Interviewer: The target is the Clostridium replicative helicase inhibitor G39P N-terminal domain-containing protein: MTLEETIKILSIIKAAYPQWAKDLKASDAKMMVTLWNDMLQDYEYNLVQVAIKKVIATNKFPPSVAEVIESINYITSGGKSEMTEIEAWGLVRKAIKNSAYNAEEEFNKLPEKIQQAIGSHNILHNWSQETVDGIEKVIGSNFMRSYKATVIRKKEEKQLPSSIKKMLGNVGQKMIEGDK

The starting antibody Fv, numbered sequentially along each chain, is: VH: EVQLVESGGGLVQPGGSLRLSCAASGFTFSIYFMNWVRQAPGKGLEWVGEIFSFGTITTTHYAESVKGRFTISRDDSKNSLYLQMNSLKTEDTAVYYCARDFNKSTLASEEENKSDPWGQGTTVTVSS VL: DIVMTQTPLSLSVTPGQPASISCKSSQSVVKVFDLYYLNWVLQKPGQSPQRLIYEASNRASGVPDRFSGSGSGTDFTLKISRVEAEDVGVYYCMQPFTPITFGQGTKLEIK

Predicted structure:
């Protein structure tokens, strides 16, 4: 999906939830549009539109990007064996509750792919200082994007020839291949 | 208080390289888009590029005039923003500002959202 | 790229008189629901830039109510109801979506 198509998807949610649209004036529009586009850019607009309409039909409240991705995954396939980004966020959310004082311990208990998607225990600590609303709406979406990219990068690295793995290890551990 | 401090400016010859740093304090650095903006002598403001990082994902965008020559990076554990400038040209001569995201943030406290910090700038001069 | 065009580029105003600066974009600035994402920035002499207006019409913290922003689509206006000596500087409109673009600037001087 393009940025313009992402704004169209958000406009569908606005039409279905007028009170949310009034409250949105206090939100980071650039951050919200960018995060939704980053999470949904690899899906076709028509698929996302169907997924969001199905969620809207049953949800009392505006869907999170996580709920839309869950709806997409339901429509396209139920057969994933890997931990979903939604399940991974569930583990991180629990860890955040104890990370004001115990961030390093909580971080080290998380699965390796989740640790890589967070970055460091210092980041987990910083998240514990945020509002509940900010954690659920923005940090959660950011984490799930990072986790999804980490899973894809790990899968691609497993399939690469050894010589190419050496070059990637030297050049850019910091960068997610899916962004470039 | 919310503060941005640029450093690393100086005099360099055309074709040279320079690395700028920006130290951030007083706000939650990791949740913001960060920007480099420059101002040539006697000219207006020109956006150089932006960076957003979340976990291991980093998204960067550049003005067409610097694409391929400049690289933006950040270190959230050090609250620091960087601009690596390569293949410098005389038209890159400017005061370089680091600036936080130009939009309001719902993740920030109300007090953080009242600030819109730009640094004081660092001067880069490219001449032979 | 959205090109931002300001008029006038220079403005000389008697203290206490109104001032108005126009910003026109080459295409509609990004609109999310009912909000156009256009900012106004002031650079006072010898200082770093600072935000005046965000989301076309919202004043940043500490900005006096004599400053007002308005507009939609491609046409935006910054108004100062009564210019004061402290208002001297260069005013830029800008749009904050990638690629970020600034107007040329409008220099405000006191007569």
């Amino acid at each position: 999906m393009t940025l313009e198509e992402t704004i169209k998807i958000l406009s569908i949610i606005k039409a279905a939830y007028p009170q949310w649209a009034k409250d949105l004036k206090a939100s980071d529009a650039k951050m919200m549009v960018t995060l939704w586009n980053d999470m949904l850019q690899d899906y076709e607009y028509n698929l996302v539109q169907v997924a969001i309409k199905k969620v809207i039909a049953t949800n009392k409240f505006p869907p999170s990007v996580a709920e839309v991705i869950e709806s997409i995954n339901y429509i396209t396939s139920g057969g994933k064996s890997e931990m979903t980004e939604i399940e991974a966020w569930g583990l991180v959310r629990k860890a955040i509750k104890n990370s004001a004082y115990n961030a390093e311990e909580e971080f080290n208990k998380l699965p390796e792919k989740i640790q890589q998607a967070i970055g460091s225990h210092n980041i987990l600590h910083n998240w514990s200082q945020e509002t509940v609303d900010g954690i659920e709406k923005v940090i959660g979406s950011n984490f799930m994007r990072s986790y999804k990219a980490t899973v894809i990068r790990k899968k691609e690295e497993k399939q690469l020839p050894s010589s190419i793995k050496k070059m990637l290890g030297n050049v850019g551990q910091k960068m997610i291949e899916g962004d470039k | 208080e919310v503060q941005l401090v640029e450093s690393g400016g100086g005099l360099v010859q055309p074709g040279g390289s320079l690395r700028l740093s920006c130290a951030a304090s007083g706000f939650t650095f990791s949740i913001y888009f960060m920007n480099w903006v420059r101002q040539a002598p006697g000219k207006g403001l020109e956006w150089v590029g932006e960076i957003f990082s979340f976990g291991t994902i980093t998204t960067t965008h550049y003005a067409e005039s610097v694409k391929g020559r400049f690289t933006i990076s950040r270190d959230d554990s050090k609250n620091s923003l960087y601009l690596q400038m390569n293949s410098l040209k005389t038209e890159d001569t400017a005061v370089y500002y680091c600036a936080r995201d130009f939009n309001k943030s719902t993740l920030a406290s109300e007090e953080e959202n009242k600030s819109d910090p730009w640094g004081q700038g660092t001067t880069v001069t490219v001449s032979s | 790229d959205i090109v931002m065009t300001q008029t006038p580029l220079s403005l000389s105003v008697t203290p206490g008189q109104p001032a108005s600066i126009s910003c026109k974009s080459s295409q509609s600035v990004v609109k999310v629901f009912d909000l156009y994402y256009l900012n106004w920035v002031l650079q006072k002499p010898g200082q770093s830039p600072q935000r005046l207006i965000y989301e076309a019409s919202n004043r940043a913290s500490g900005v006096p109510d004599r400053f007002s922003g308005s507009g939609s689509g491609t046409d935006f206006t910054l108004k100062i109801s009564r210019v004061e000596a402290e208002d001297v500087g260069v005013y830029y409109c800008m749009q904050p979506f990638t690629p970020i673009t600034f107007g040329q600037g409008t220099k405000l001087e006191i007569k």

Designer: All structures and binding effects here are computed, and none has been checked by experiment.

Interviewer: What does heavy-chain Phe54Tyr do?

Designer: Phe54, in CDR-H2, has no consistent target contact. The replacement is predicted to stabilize the complex, so this design becomes the reference for comparison. Tyrosine rests against target Leu35, and light-chain Phe33 picks up target Met32. The slightly longer side chain may bring the ring within reach of the helix.

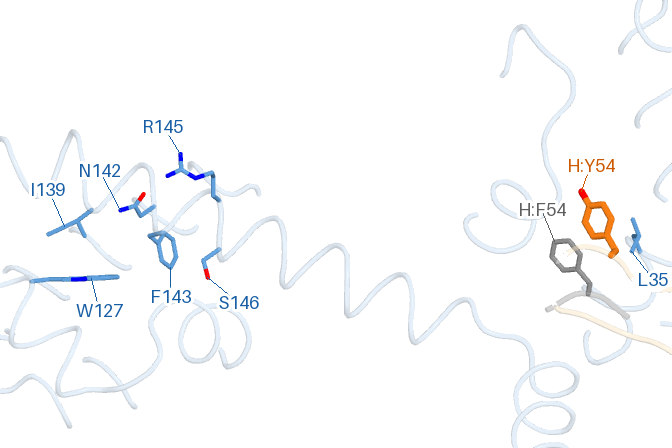
Heavy-chain Phe54Tyr, with the old side chain gray, the new one orange, and target residues, including Leu35 and Phe143, blue. Only one of the repeated predictions is pictured each time, with dashes for its possible hydrogen bonds; the description keeps to bonds found in a majority of the models.

Interviewer: And heavy-chain Thr106Ser, in CDR-H3?

Designer: Thr106 touches target Lys25 and Asp28, hydrogen-bonding to the aspartate through backbone and side chain. Expected affinity is essentially unchanged, so threonine stays. Serine keeps those bonds and the Lys25 contact, suggesting the methyl group adds little.

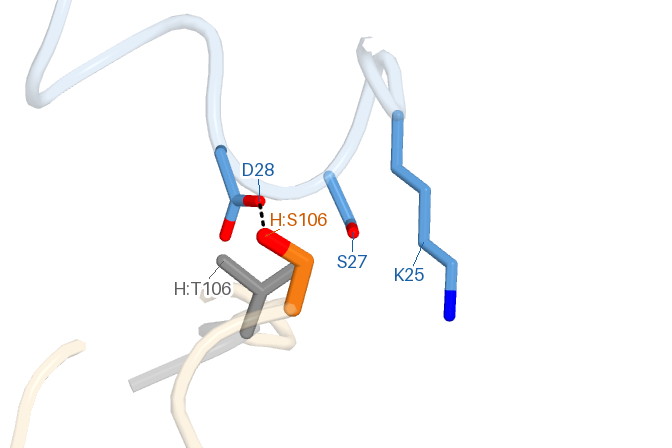
Heavy-chain Thr106Ser with target Lys25, Ser27 and Asp28.

Interviewer: What about light-chain Thr98Gln?

Designer: Thr98, in CDR-L3, only grazes target Lys30. The variant matches the reference in silico and is set aside. Glutamine brushes target Leu3 and the pose shifts, adding contacts elsewhere with target Ala21, Ala26 and Ser27 while losing one with Ile7. These changes may offset each other.

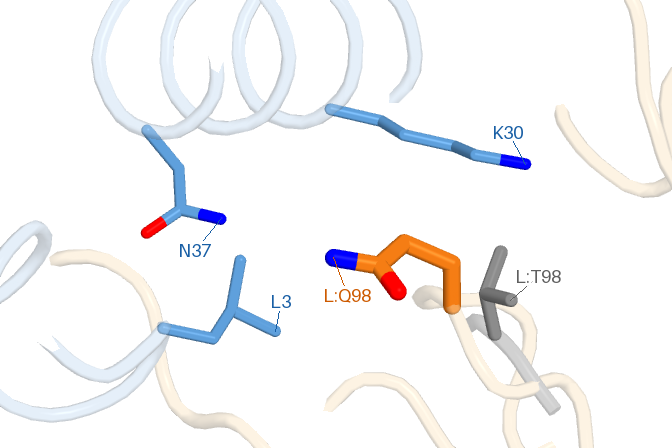
Light-chain Thr98Gln with target Leu3, Lys30 and Asn37.

Interviewer: How does heavy-chain Asp101Arg fare?

Designer: Asp101, in CDR-H3, lightly contacts target Lys30. Arginine is predicted to destabilize the complex severely and is dropped. No reliable pose emerges, but a bulky positive side chain near that lysine could cause repulsion or crowding.

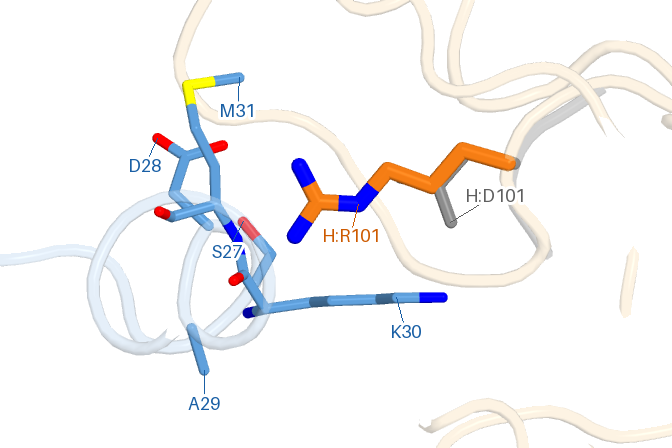
Heavy-chain Asp101Arg overlaid on the reference pose, with target Ser27, Asp28 and Lys30.

Interviewer: And light-chain Phe33Tyr?

Designer: This CDR-L1 ring nestles among target Leu10, Lys14, Trp20, Leu24 and Met32. The variant is predicted to bind worse, so phenylalanine remains. Its pose is uncertain, though a hydroxyl could be costly to bury in such largely nonpolar surroundings.

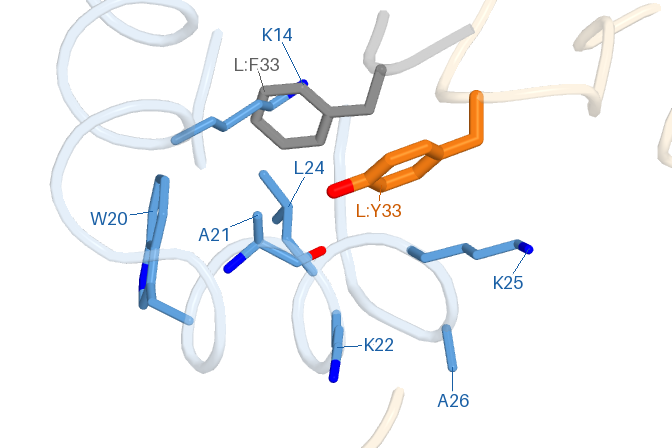
Light-chain Phe33Tyr with target Lys14, Trp20 and Leu24.

Interviewer: What happens with heavy-chain Phe52Ile/Ser105Leu plus light-chain Phe97Trp?

Designer: Heavy-chain Phe52 lies against target Met31, heavy-chain Ser105 hydrogen-bonds to target Asp28, and light-chain Phe97 contacts target Lys30. Together the replacements are expected neither to help nor hurt, and none is kept. Isoleucine and leucine make only marginal contact, while tryptophan spans target Leu3, Ala29, Lys30 and Val33. Gains may balance losses, but this trial cannot separate them.

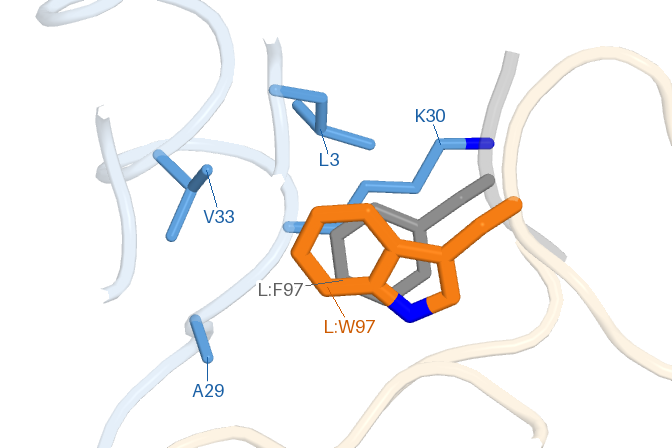
Light-chain Phe97Trp with target Leu3, Ala29, Lys30 and Val33.

Interviewer: And heavy-chain Lys104Val with light-chain Leu35Ile/Pro96Ala?

Designer: Heavy-chain Lys104 touches target Ser27, light-chain Leu35 touches target Ala26, and the light-chain Pro96 backbone hydrogen-bonds to target Lys30. The combination is expected to enhance affinity greatly and becomes the reference.

The pose shifts. Valine forms a backbone-to-backbone hydrogen bond with target Ser27, isoleucine lies along target Leu24, Lys25 and Ala26, and alanine only skims target Lys30. Heavy-chain Asp101 also gains a hydrogen bond to target Ser27. A closer fit where the target's loop meets its helix is a plausible reason, though no single replacement can take the credit.

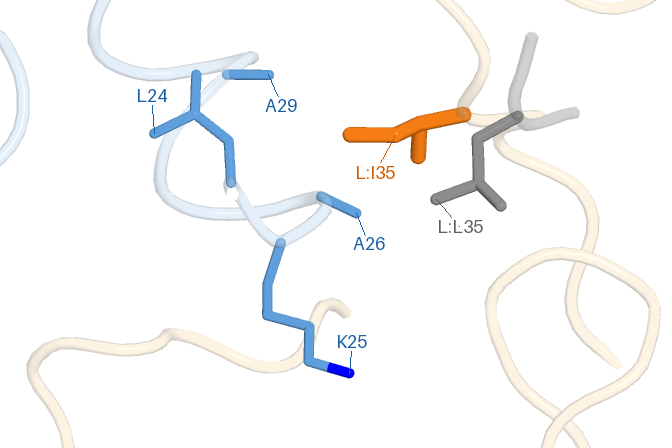
Light-chain Leu35Ile with target Leu24, Lys25 and Ala26, the earlier binder overlaid on the new pose.

Interviewer: What does light-chain Tyr37Val do?

Designer: Tyr37, in CDR-L1, now presses against target Ala26 and Lys30 and hydrogen-bonds to their backbone. The variant underperforms badly in silico, so tyrosine stays. Valine scarcely reaches target Ala26, and the loss probably reflects both the missing ring and the missing hydroxyl.

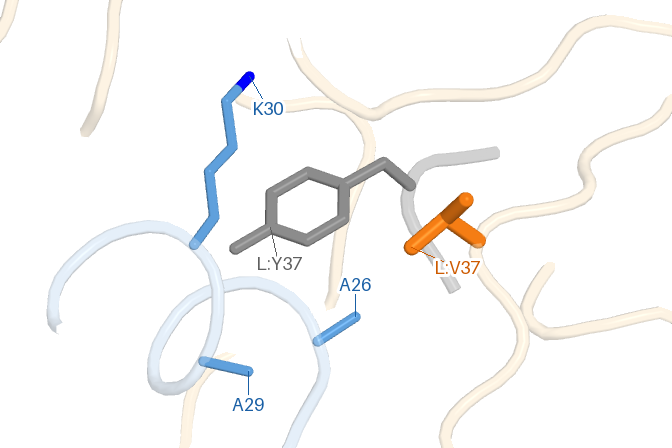
Light-chain Tyr37Val with target Ala26, Ala29 and Lys30.

Interviewer: How about heavy-chain Ile31His?

Designer: Ile31, in CDR-H1, makes glancing contact with target Met31. The variant is predicted to bind about equally well, and the reference stands. Histidine is just as peripheral, which may explain the tolerance.

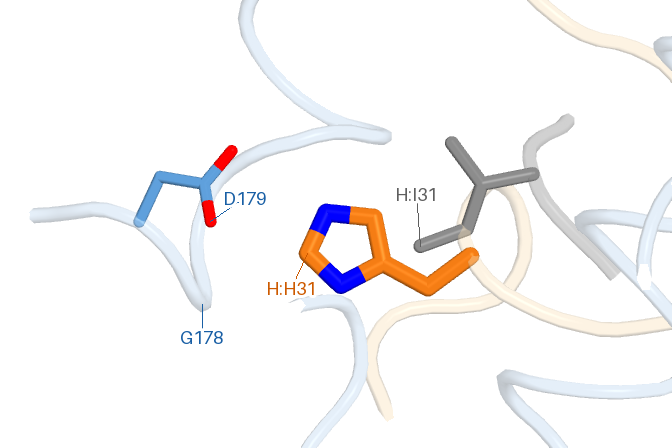
Heavy-chain Ile31His with target Gly178 and Asp179.

Interviewer: And heavy-chain Ile57Val?

Designer: Ile57, in CDR-H2, just reaches target Asp38. Predicted stability of the complex holds steady, and isoleucine is retained. Valine makes the same faint contact, so the extra carbon apparently does little.

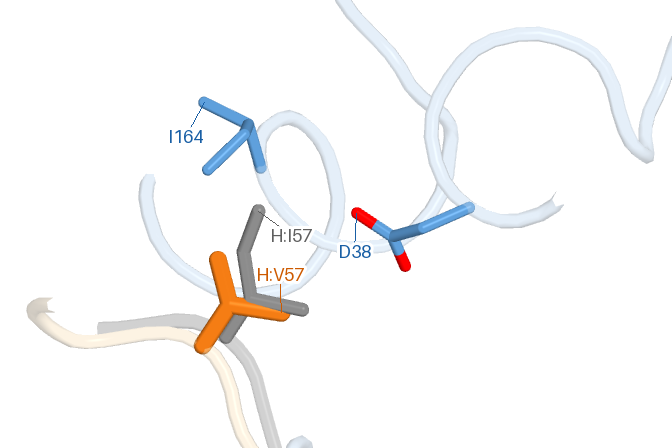
Heavy-chain Ile57Val with target Asp38 and Ile164, the earlier binder overlaid on the new pose.

Interviewer: What about heavy-chain Ser105Tyr/Leu107Thr with light-chain Lys31Phe?

Designer: The serine hydrogen-bonds to target Asp28, which the leucine grazes, and the lysine brushes target Ile7. This set is expected to reduce affinity sharply and is discarded. Tyrosine trades the bond for contact with target Ser27 and Met31, and threonine has no lasting contact. Phenylalanine meets target Ile7, while neighboring light-chain Val32 loses target Ile7, Ala29 and Val33.

That lost packing may matter, since the combination containing heavy-chain Ser105Leu gives up the same hydrogen bond without a net penalty. Individual effects remain unresolved.

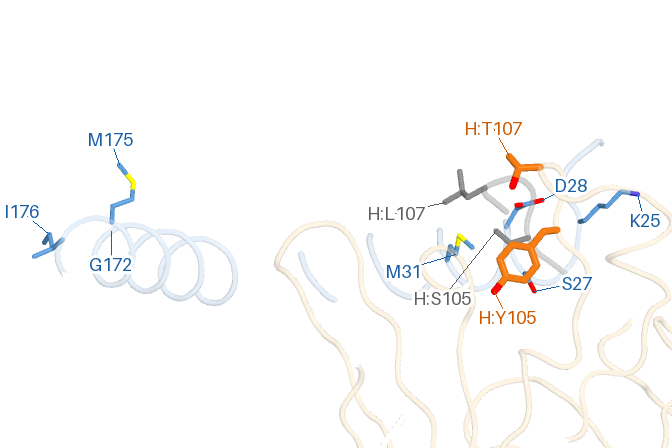
Heavy-chain Ser105Tyr/Leu107Thr with target Lys25, Ser27, Asp28 and Met31.

Interviewer: How does light-chain Phe97Trp do alone?

Designer: In the current reference, Phe97 contacts target Leu3, Ile7, Lys30 and Val33. The replacement is expected to hurt and is not kept. Tryptophan holds only Lys30 and Val33, while light-chain Thr98 exchanges target Leu3 for a hydrogen bond to target Lys30. The larger ring may fit this pose less well; its earlier, neutral trial involves a different reference and accompanying replacements.

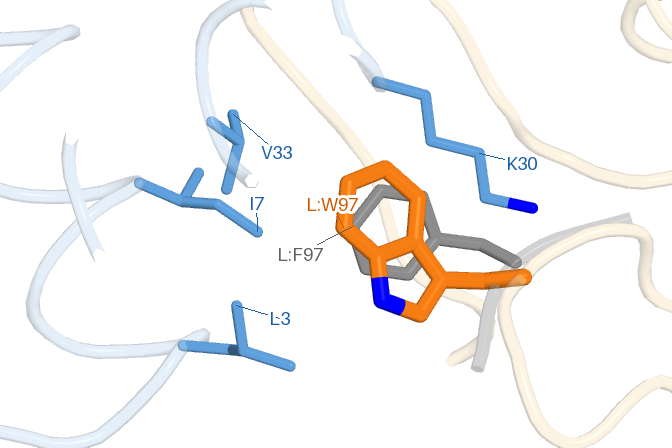
Light-chain Phe97Trp with target Leu3, Ile7, Lys30 and Val33.

Interviewer: And heavy-chain Phe33His?

Designer: This CDR-H1 ring covers target Lys30, Met31 and Thr34. The variant underperforms in silico, leaving the reference in place. Histidine only skirts target Ser27 and Met31, and some light-chain contacts disappear as others form. A smaller, more polar ring probably covers this helix face less effectively.

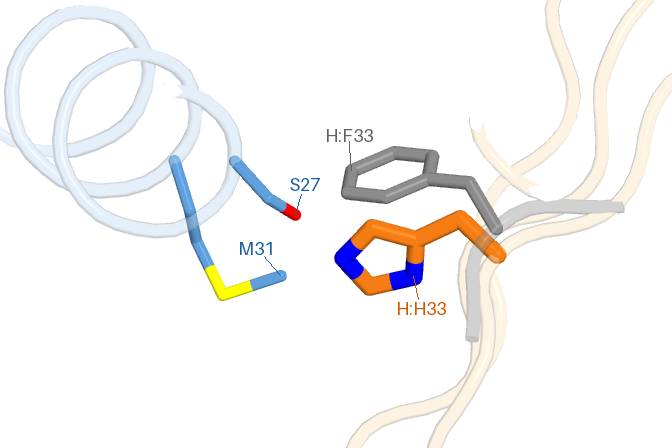
Heavy-chain Phe33His with target Ser27 and Met31, the earlier binder overlaid on the new pose.

Interviewer: What does heavy-chain Asn103Thr do?

Designer: Asn103, in CDR-H3, sits against target Ala26 and Ser27. Predicted binding is about the same, so asparagine stays. Threonine keeps only Ala26, and gains and losses elsewhere seem to even out.

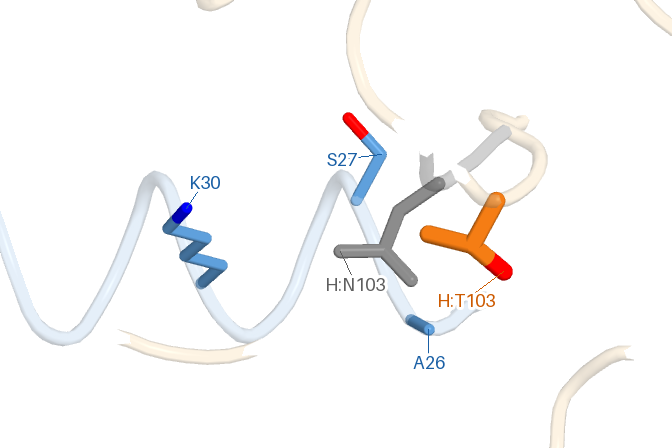
Heavy-chain Asn103Thr with target Ala26, Ser27 and Lys30.

Interviewer: Which design comes out best overall?

Designer: The one carrying heavy-chain Phe54Tyr/Lys104Val and light-chain Leu35Ile/Pro96Ala, which is predicted to bind far better than the start: VH: EVQLVESGGGLVQPGGSLRLSCAASGFTFSIYFMNWVRQAPGKGLEWVGEIFSYGTITTTHYAESVKGRFTISRDDSKNSLYLQMNSLKTEDTAVYYCARDFNVSTLASEEENKSDPWGQGTTVTVSS VL: DIVMTQTPLSLSVTPGQPASISCKSSQSVVKVFDIYYLNWVLQKPGQSPQRLIYEASNRASGVPDRFSGSGSGTDFTLKISRVEAEDVGVYYCMQAFTPITFGQGTKLEIK

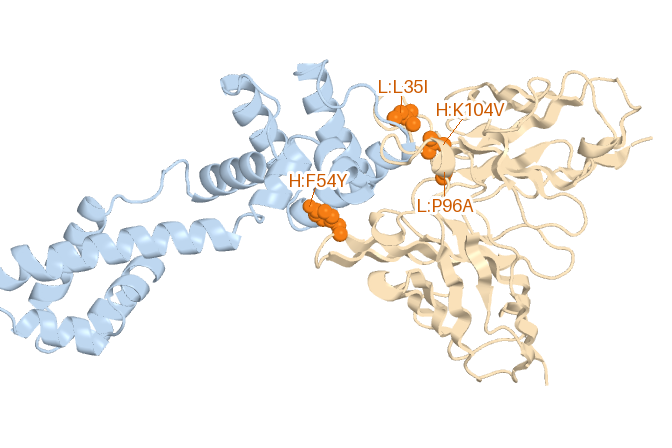
The final complex, with the target pale blue, the binder pale orange, and side chains that differ from the start as orange spheres.

Interviewer: What does this target want from a binder?

Designer: The predictions favor aromatic packing around a hydrogen-bonded center. That means phenylalanine at light-chain 33 and 97 and heavy-chain 33 for largely nonpolar surfaces, tyrosine at light-chain 37 to reach the target's backbone, and tyrosine at heavy-chain 54 beside target Leu35.

In the favored model, heavy-chain Asp101, Ser105, Thr106 and the Val104 backbone hydrogen-bond to target Ser27 or Asp28, while heavy-chain Glu50 forms a salt bridge with target Lys30. Heavy-chain Val104 with light-chain Ile35 and Ala96 is favored as a set.

The replacements tried at heavy-chain 31, 57, 103 and 106 make little predicted difference. The predictions disfavor arginine at heavy-chain 101, more polar rings at either chain's position 33, shrinking light-chain Tyr37 and, in the final pose, enlarging light-chain Phe97.